Substitutions in a nanobody against proteophosphoglycan

Target, proteophosphoglycan from Pseudomonadota (possibly one domain of it): MGDERNETTAADEKIGDLGARGEGSQDPALPFCGDLDMRIAADGTWFYKGTPIRRERLVKLFSTVLRREDDGQYWLVTPVERGRVVVEDAPFVAIELSVKGSGPEQVLAFRTNLDDWVEAGPQTPLRVDFDLESGEPRPYVLVREGLEARLLRNVYYHLVEAAEPRVIDRQERLGVWSKGRFFPLDRPETGP

Starting nanobody, numbered sequentially along the chain: QVQLQESGGGLVQAGGSLRLSCAASGNSISNNAVGWYRQAPGKEREFVAGIFRRLSEYADSVKGRFTISRDNAKNTVYLQMNSLKPEDTAVYYCAAFDLVSDEEYWGQGTQVTVSS

Here is the predicted structure of the unmutated complex.
């Protein structure tokens, strides 16, 4: 499932016998399969050519080959082709929080809108951005490389209930523990 | 409108192979999501395999044994079933889902029976 994001090669090709293609066999440019006209709305709904995709299994299938590339754009990538996807906010939405344990041993697990669970931790960090105009928090958890889930408002409120103070860099921060990592939830110093 | 016709079912010994075909008429299914489903007597219909463009997915119980493919020139989707087991015995249905119109189309089913 996630192994497909590494499209190094389907077969080992010999460089010298394949004409002037030149490069190693593991990194040929995937053919662009055309504009898929596919969009993920801020609420996590997938659209194909303007119509919401109502087949949950199909959405889940597409999500398994979704990748975010270095330029910040999102693609569906298969062994033979790739197609661009427009993502309005985050490709996933976190709709449920499960809290187990307390203190540094606490585990925060989020259920996505595609019914997968992800634990917040050092490899899948939780972060909070703040809207420049309204100051409202925009919380996210990393699901996998480059792909985040936006926390729903009610999920964020449940998360804040697990918050505790901790001094970091001489500043008291409010945050949460998960898997031995403390994640601040408040705005860092609002200073003069 | 799309009509789907399954074929290729039958009786086979365990360990054998069958190739199911889902031929579409009325309209092209090249841009549809197409899936194979199966239903054994007294059981709920379950997903077997699906394909959209060149992307495919399989139920865990058939991974490595079944392969879904499509031939857009023939407007047909195939299910190659290898290493068949008695628990694969079921009526197999083909379904096409038009993501633009949100319409779904089902075939009548084809019986697959795997004897031990």

All structures and binding outcomes here are computed predictions, and none has been measured.

1. Q: The binder's Leu55, in CDR2, packs against the target's Leu61, Phe62, Val65 and Thr78. What does L55N do?

A: By the model, the candidate is less likely to bind than the starting design, which remains the incumbent. No reliable pose emerges. A polar amide probably suits this largely hydrophobic patch poorly.

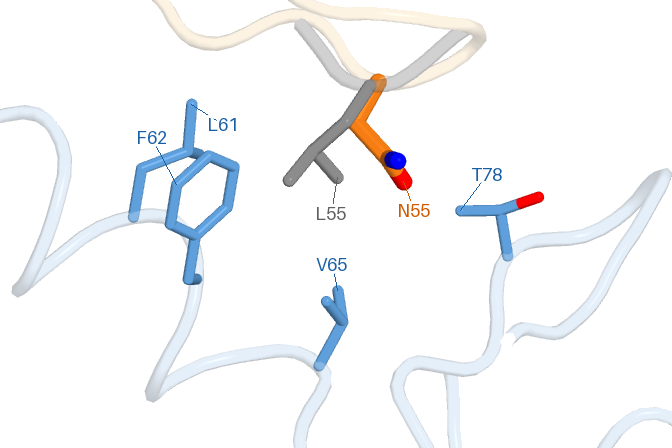
L55N on the incumbent's pose near target Leu61, Phe62, Val65 and Thr78, with the old side chain gray, the new one orange and target residues blue. Each close-up shows one of several predicted models, with close polar atoms joined by dashes; the text follows the consensus of the predictions, so the two can differ.

2. Q: How does L55F fare at the same patch?

A: Predicted binding is about level, so Leu55 stays. In a shifted pose, Phe55 keeps target Phe62, Val65 and Thr78 and trades Leu61 for Leu36, Leu76 and Glu81, while binder Ala33 loses target Leu58. Either large hydrophobic residue seems acceptable.

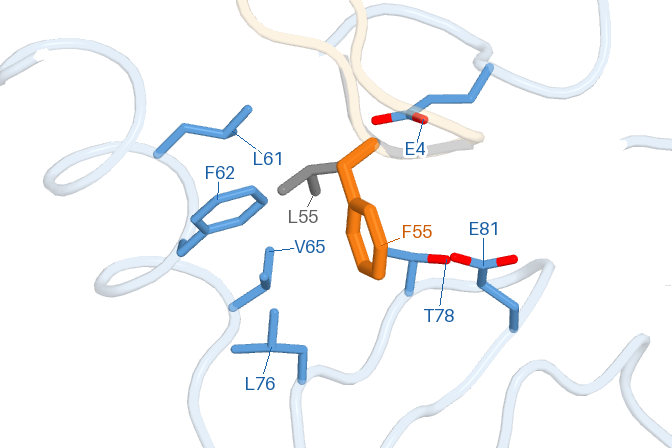
L55F with target Leu61, Phe62, Val65, Leu76, Thr78 and Glu81.

3. Q: The binder's Phe52, also in CDR2, rests against target Tyr48 and Phe62. What follows from F52L?

A: The model finds this candidate far less likely to bind and cannot place it confidently. Leucine is hydrophobic, but may lack the broad face needed against two aromatic rings.

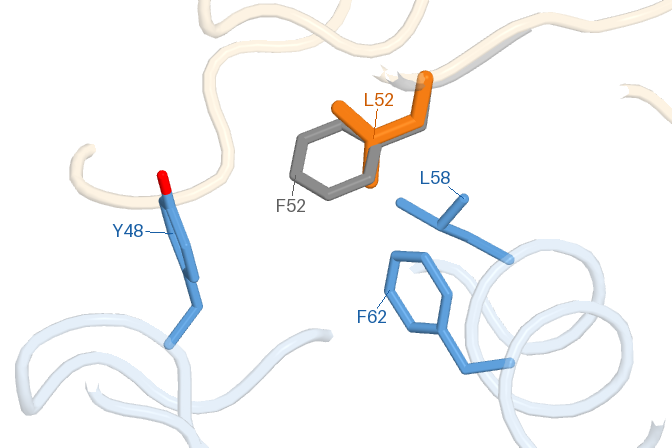
F52L on the incumbent's pose, near target Tyr48, Leu58 and Phe62.

4. Q: What if F52I puts a beta-branched side chain at those rings?

A: Binding again becomes far less likely in the model, with no dependable pose. Hydrophobicity alone appears insufficient.

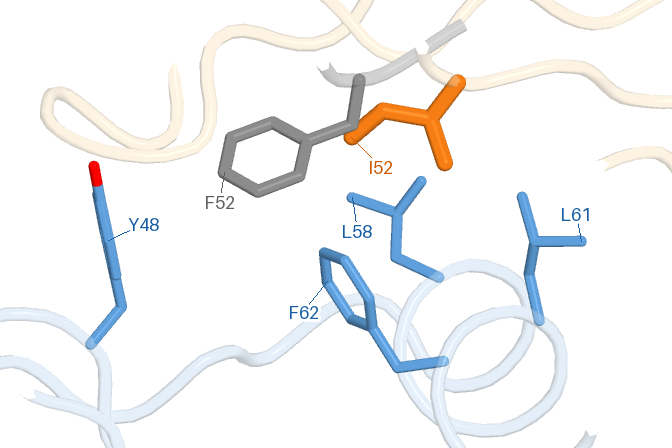
F52I with target Tyr48, Leu58, Leu61 and Phe62.

5. Q: And F52N, which offers the same rings a small amide?

A: It too is far less likely to bind, by the model, and its placement is uncertain. All three replacements remove the aromatic ring, the probable common cause. Phe52 stays.

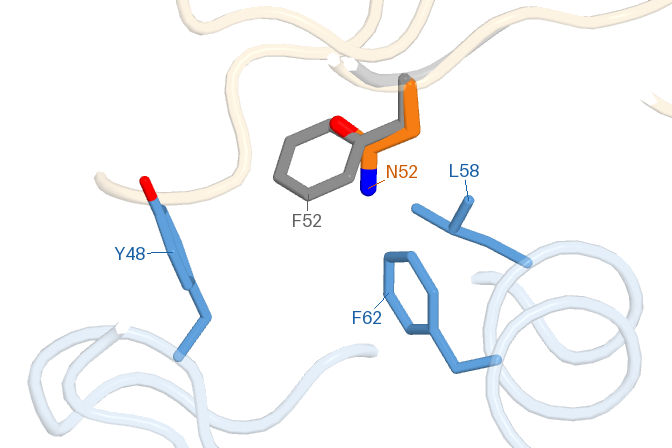
F52N on the incumbent's pose, near target Tyr48, Leu58 and Phe62.

6. Q: In CDR3, the binder's Asp102 packs against target Arg54 and forms a salt bridge with it. What comes of D102W?

A: The predicted chance of binding falls sharply, and the incumbent stands. Without a trustworthy pose, lost charge and added bulk are both plausible causes.

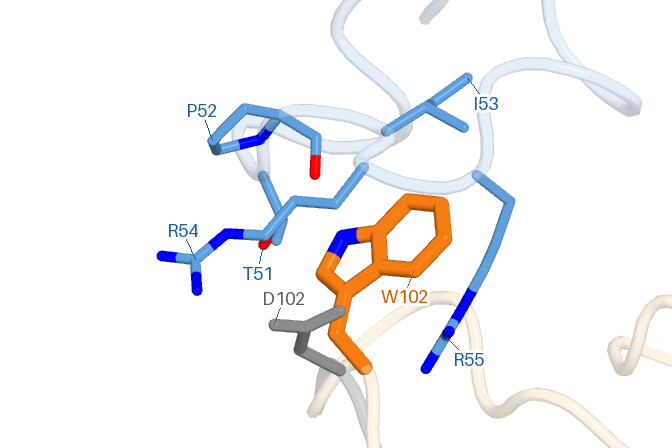
D102W on the incumbent's pose, near target Ile53, Arg54 and Arg55.

7. Q: Binder Ala33, in CDR1, contacts target Leu58, and Arg53, in CDR2, grazes Cys33, Leu36, Tyr48 and Glu81. In CDR3, Phe97 meets target Arg55, and Leu99 meets Tyr48 and Leu58. How do A33F, R53P, F97L and L99F fare together?

A: The model rates the candidate far less likely to bind, and it is dropped. No firm pose results. Two new rings might crowd target Leu58, but no single substitution can be blamed.

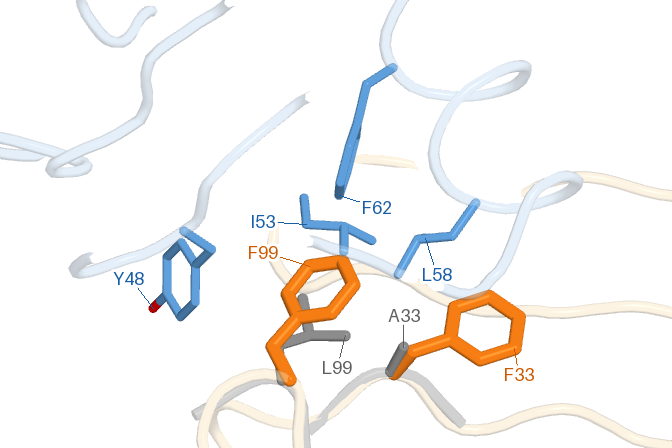
L99F and A33F on the incumbent's pose, near target Tyr48, Ile53, Leu58 and Phe62.

8. Q: Binder Arg54 lies against target Val80, and binder Glu57 against Leu61. What happens with R54Y and E57H, plus R53Y and L99A at the sites just described?

A: This set is also discarded as far less likely to bind, by the model. Its pose is unresolved. Alanine may leave a gap at target Tyr48 and Leu58, though any of the four could be responsible.

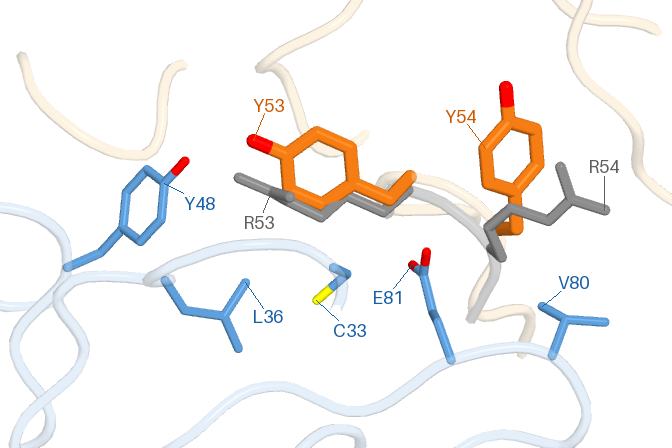
R54Y and R53Y on the incumbent's pose, near target Leu36, Tyr48, Val80 and Glu81.

9. Q: E57D shortens the binder's acidic side chain that touches target Leu61. What is the effect?

A: The candidate is more likely to bind, by the model, and becomes the incumbent. Asp57 keeps Leu61 and adds a salt bridge to target Arg57. As the pose shifts, binder Tyr58 gains a backbone hydrogen bond to that arginine, and Ala33 loosens from target Leu58. The shorter chain probably positions the charge better.

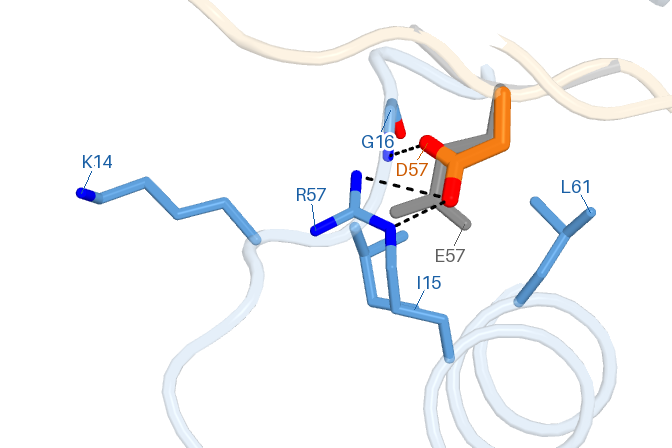
E57D with target Arg57 and Leu61.

10. Q: Binder Arg53 now contacts target Leu36, and Ser56 brushes Leu61. Phe52 still meets target Tyr48 and Phe62, and Asp102 pairs with target Arg54. What do F52I, R53K, S56M and D102T do?

A: They make binding far less likely in the model, leave no reliable pose and are not kept. F52I was damaging alone and may be enough to explain this.

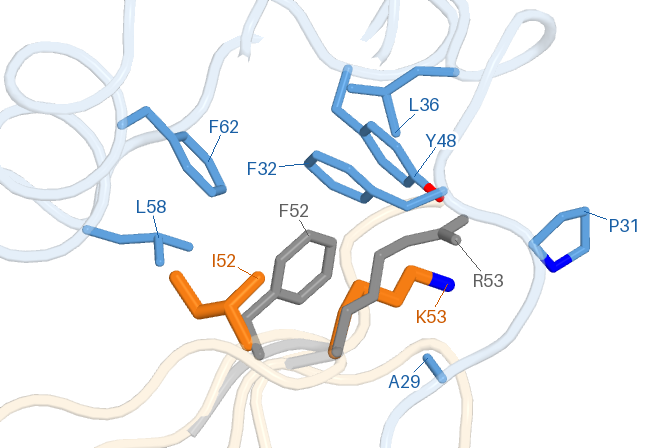
R53K and F52I on the incumbent's pose, near target Leu36, Tyr48, Leu58 and Phe62.

11. Q: Binder Asn32 has no steady contact, Arg54 touches target Val80, Leu99 touches Tyr48 and Leu58, and Glu104 pairs with target Arg55. How does N32K with R54S, L99M and E104D compare?

A: By the model it is far less likely to bind, so the incumbent holds. Ser54 hydrogen-bonds to target Glu81, Met99 trades Leu58 for Ile53 and Phe62, Asp104 keeps the salt bridge, and Lys32 finds no partner. The shifted pose restores Ala33's packing but costs Phe52 its contact with target Tyr48, and binder Tyr58 and Val100 their backbone hydrogen bonds. Those losses may outweigh the gains.

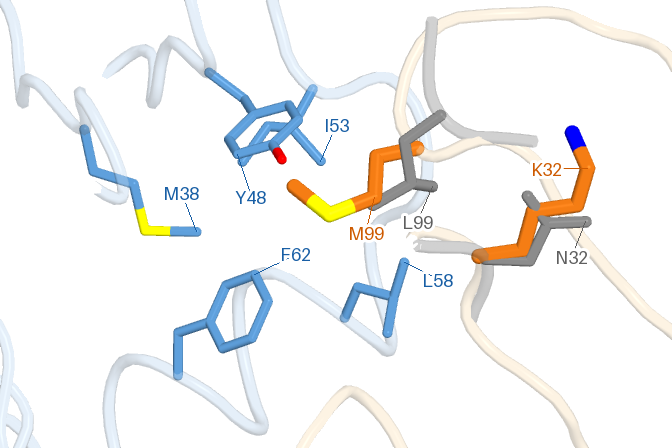
L99M and N32K with target Met38, Tyr48, Ile53, Leu58 and Phe62.

12. Q: The binder's Ala33 only just reaches target Leu58. What does A33I bring?

A: The modelled likelihood of binding drops steeply, and Ala33 stays. Yet Ile33 does pack against Leu58, and in the shifted pose binder Asp102 gains a salt bridge to target Arg55. The contacts do not explain the result.

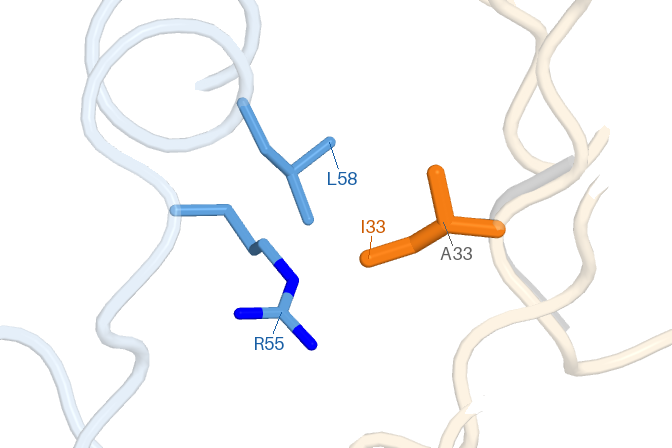
A33I with target Arg55 and Leu58.

13. Q: Binder Ile51 has no lasting contact, Arg53 meets target Leu36, Ser56 skims Leu61, and Phe97 rests on Arg55. What about I51V, R53H, S56T and F97P?

A: Far less likely to bind, by the model, this candidate is set aside. It has no confident placement. Proline removes a ring and restricts the CDR3 backbone, which may matter, but its effect is not isolated.

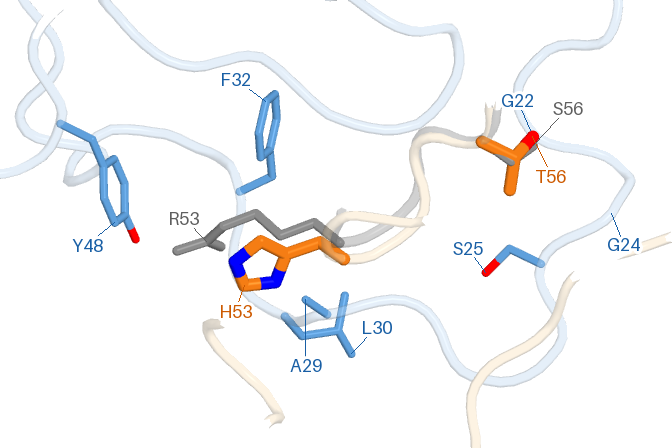
R53H and S56T on the incumbent's pose, near target Ala29, Leu30, Phe32 and Tyr48.

14. Q: What does R54S do alone, replacing the binder arginine that lies on target Val80?

A: The model makes this candidate more likely to bind, and it takes over as incumbent. Ser54 hydrogen-bonds to target Thr78 and Glu81, and the pose shifts so that binder Arg53 forms a salt bridge with Glu81. A small hydroxyl seems to fit this polar spot, suggesting that candidate 11 suffered from its other substitutions or their combination.

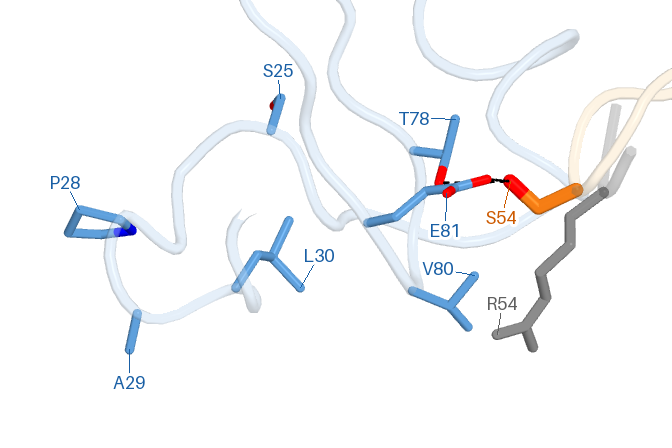
R54S with target Thr78, Val80 and Glu81.

15. Q: Binder Ala33 and Ser56 lightly touch target Leu58 and Leu61 respectively. Phe52 sits against Tyr48 and Phe62, and Phe97 against Arg55. What results from A33V, F52W, S56P and F97Y?

A: Binding becomes more likely, by the model, and all four carry forward. Val33 packs on target Leu58, Trp52 keeps both aromatic partners, Tyr97 reaches Leu58 as well as Arg55, and Pro56 still only skims Leu61. The pose shifts, and binder Val100 loses its backbone hydrogen bond to target Thr51. Fuller packing around Leu58 may help, but the credit belongs to the set.

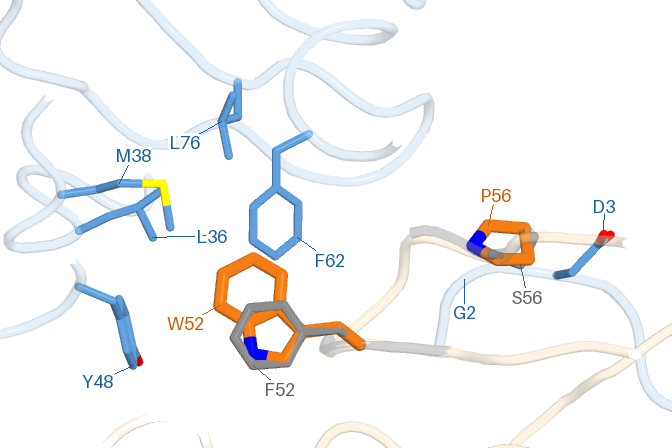
F52W and S56P with target Leu36, Met38, Tyr48, Phe62 and Leu76.

16. Q: Binder Ile51 lacks steady contacts, Pro56 grazes target Leu61, Asp57 engages Arg57 and Leu61, and Tyr97 covers Arg55 and Leu58. How do I51R, P56Q, D57I and Y97W fare?

A: The incumbent stays, as the model finds this candidate far less likely to bind. Ile57 packs on target Leu61 and Val65 without the salt bridge, Trp97 keeps the same partners, and Arg51 and Gln56 hold nothing steadily. The pose shifts, adding some contacts, but binder Phe47 leaves target Arg57, and Arg53 and Ser54 each lose a bond to target Glu81. The lost polar pairings are a plausible cause.

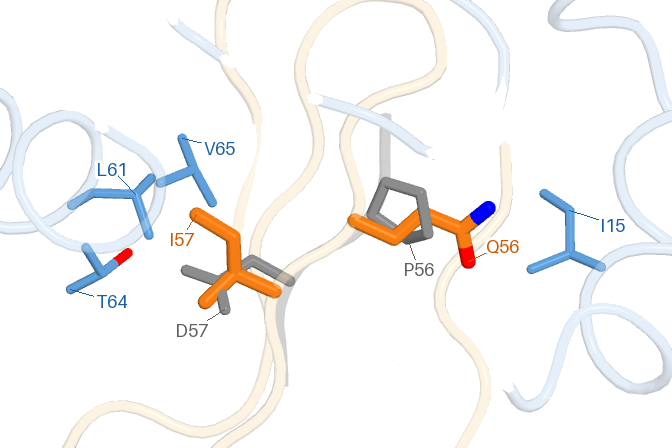
D57I and P56Q with target Leu61, Thr64 and Val65.

17. Q: The binder's Arg53 packs against target Glu81 and forms a salt bridge with it. What does R53S change?

A: The candidate is less likely to bind, by the model, and Arg53 is retained. In a shifted pose, Ser53 hydrogen-bonds to Glu81, apparently a poorer match than the charge pair.

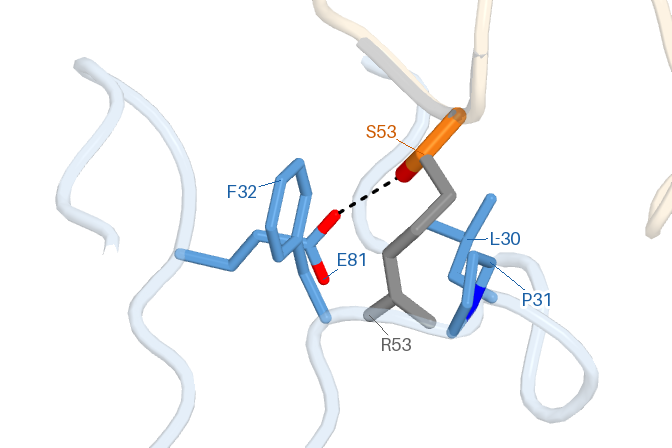
R53S with target Leu30, Pro31, Phe32 and Glu81.

The best design is candidate 15, carrying A33V, F52W, R54S, S56P, E57D and F97Y. By the model it is far more likely to bind than the start, and its interface is confidently predicted.

Final sequence: QVQLQESGGGLVQAGGSLRLSCAASGNSISNNVVGWYRQAPGKEREFVAGIWRSLPDYADSVKGRFTISRDNAKNTVYLQMNSLKPEDTAVYYCAAYDLVSDEEYWGQGTQVTVSS

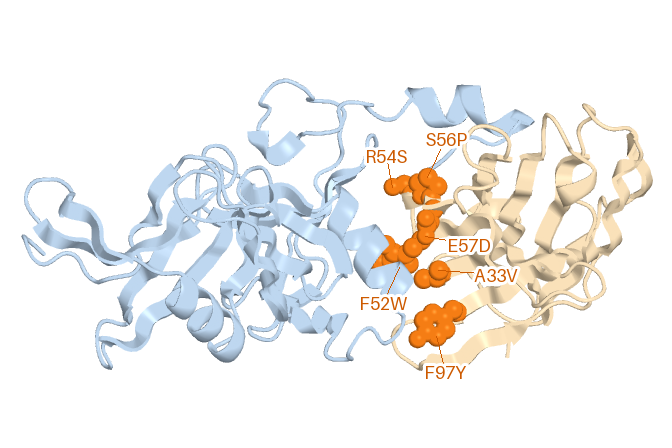
The final complex, with the target pale blue, the binder pale orange and side chains that differ from the start as orange spheres.

Against this target, the predictions favor a hydrophobic center supplied largely by CDR2: an aromatic residue at binder position 52 against target Tyr48 and Phe62, and leucine or phenylalanine at 55 against Phe62, Val65 and Thr78. In the best design, binder Val33, Tyr97 and Leu99 also surround target Leu58, though none was tested alone.

Around that center, the predictions favor matched polar partners: binder Arg53 and Ser54 for target Glu81, and Asp57 for target Arg57, where framework Phe47 also packs. Binder Glu104 pairs with target Arg55. They disfavor losing the ring at binder position 52, asparagine at 55, serine at 53, tryptophan at 102 and isoleucine at 33, where an added contact still comes with much poorer predicted binding.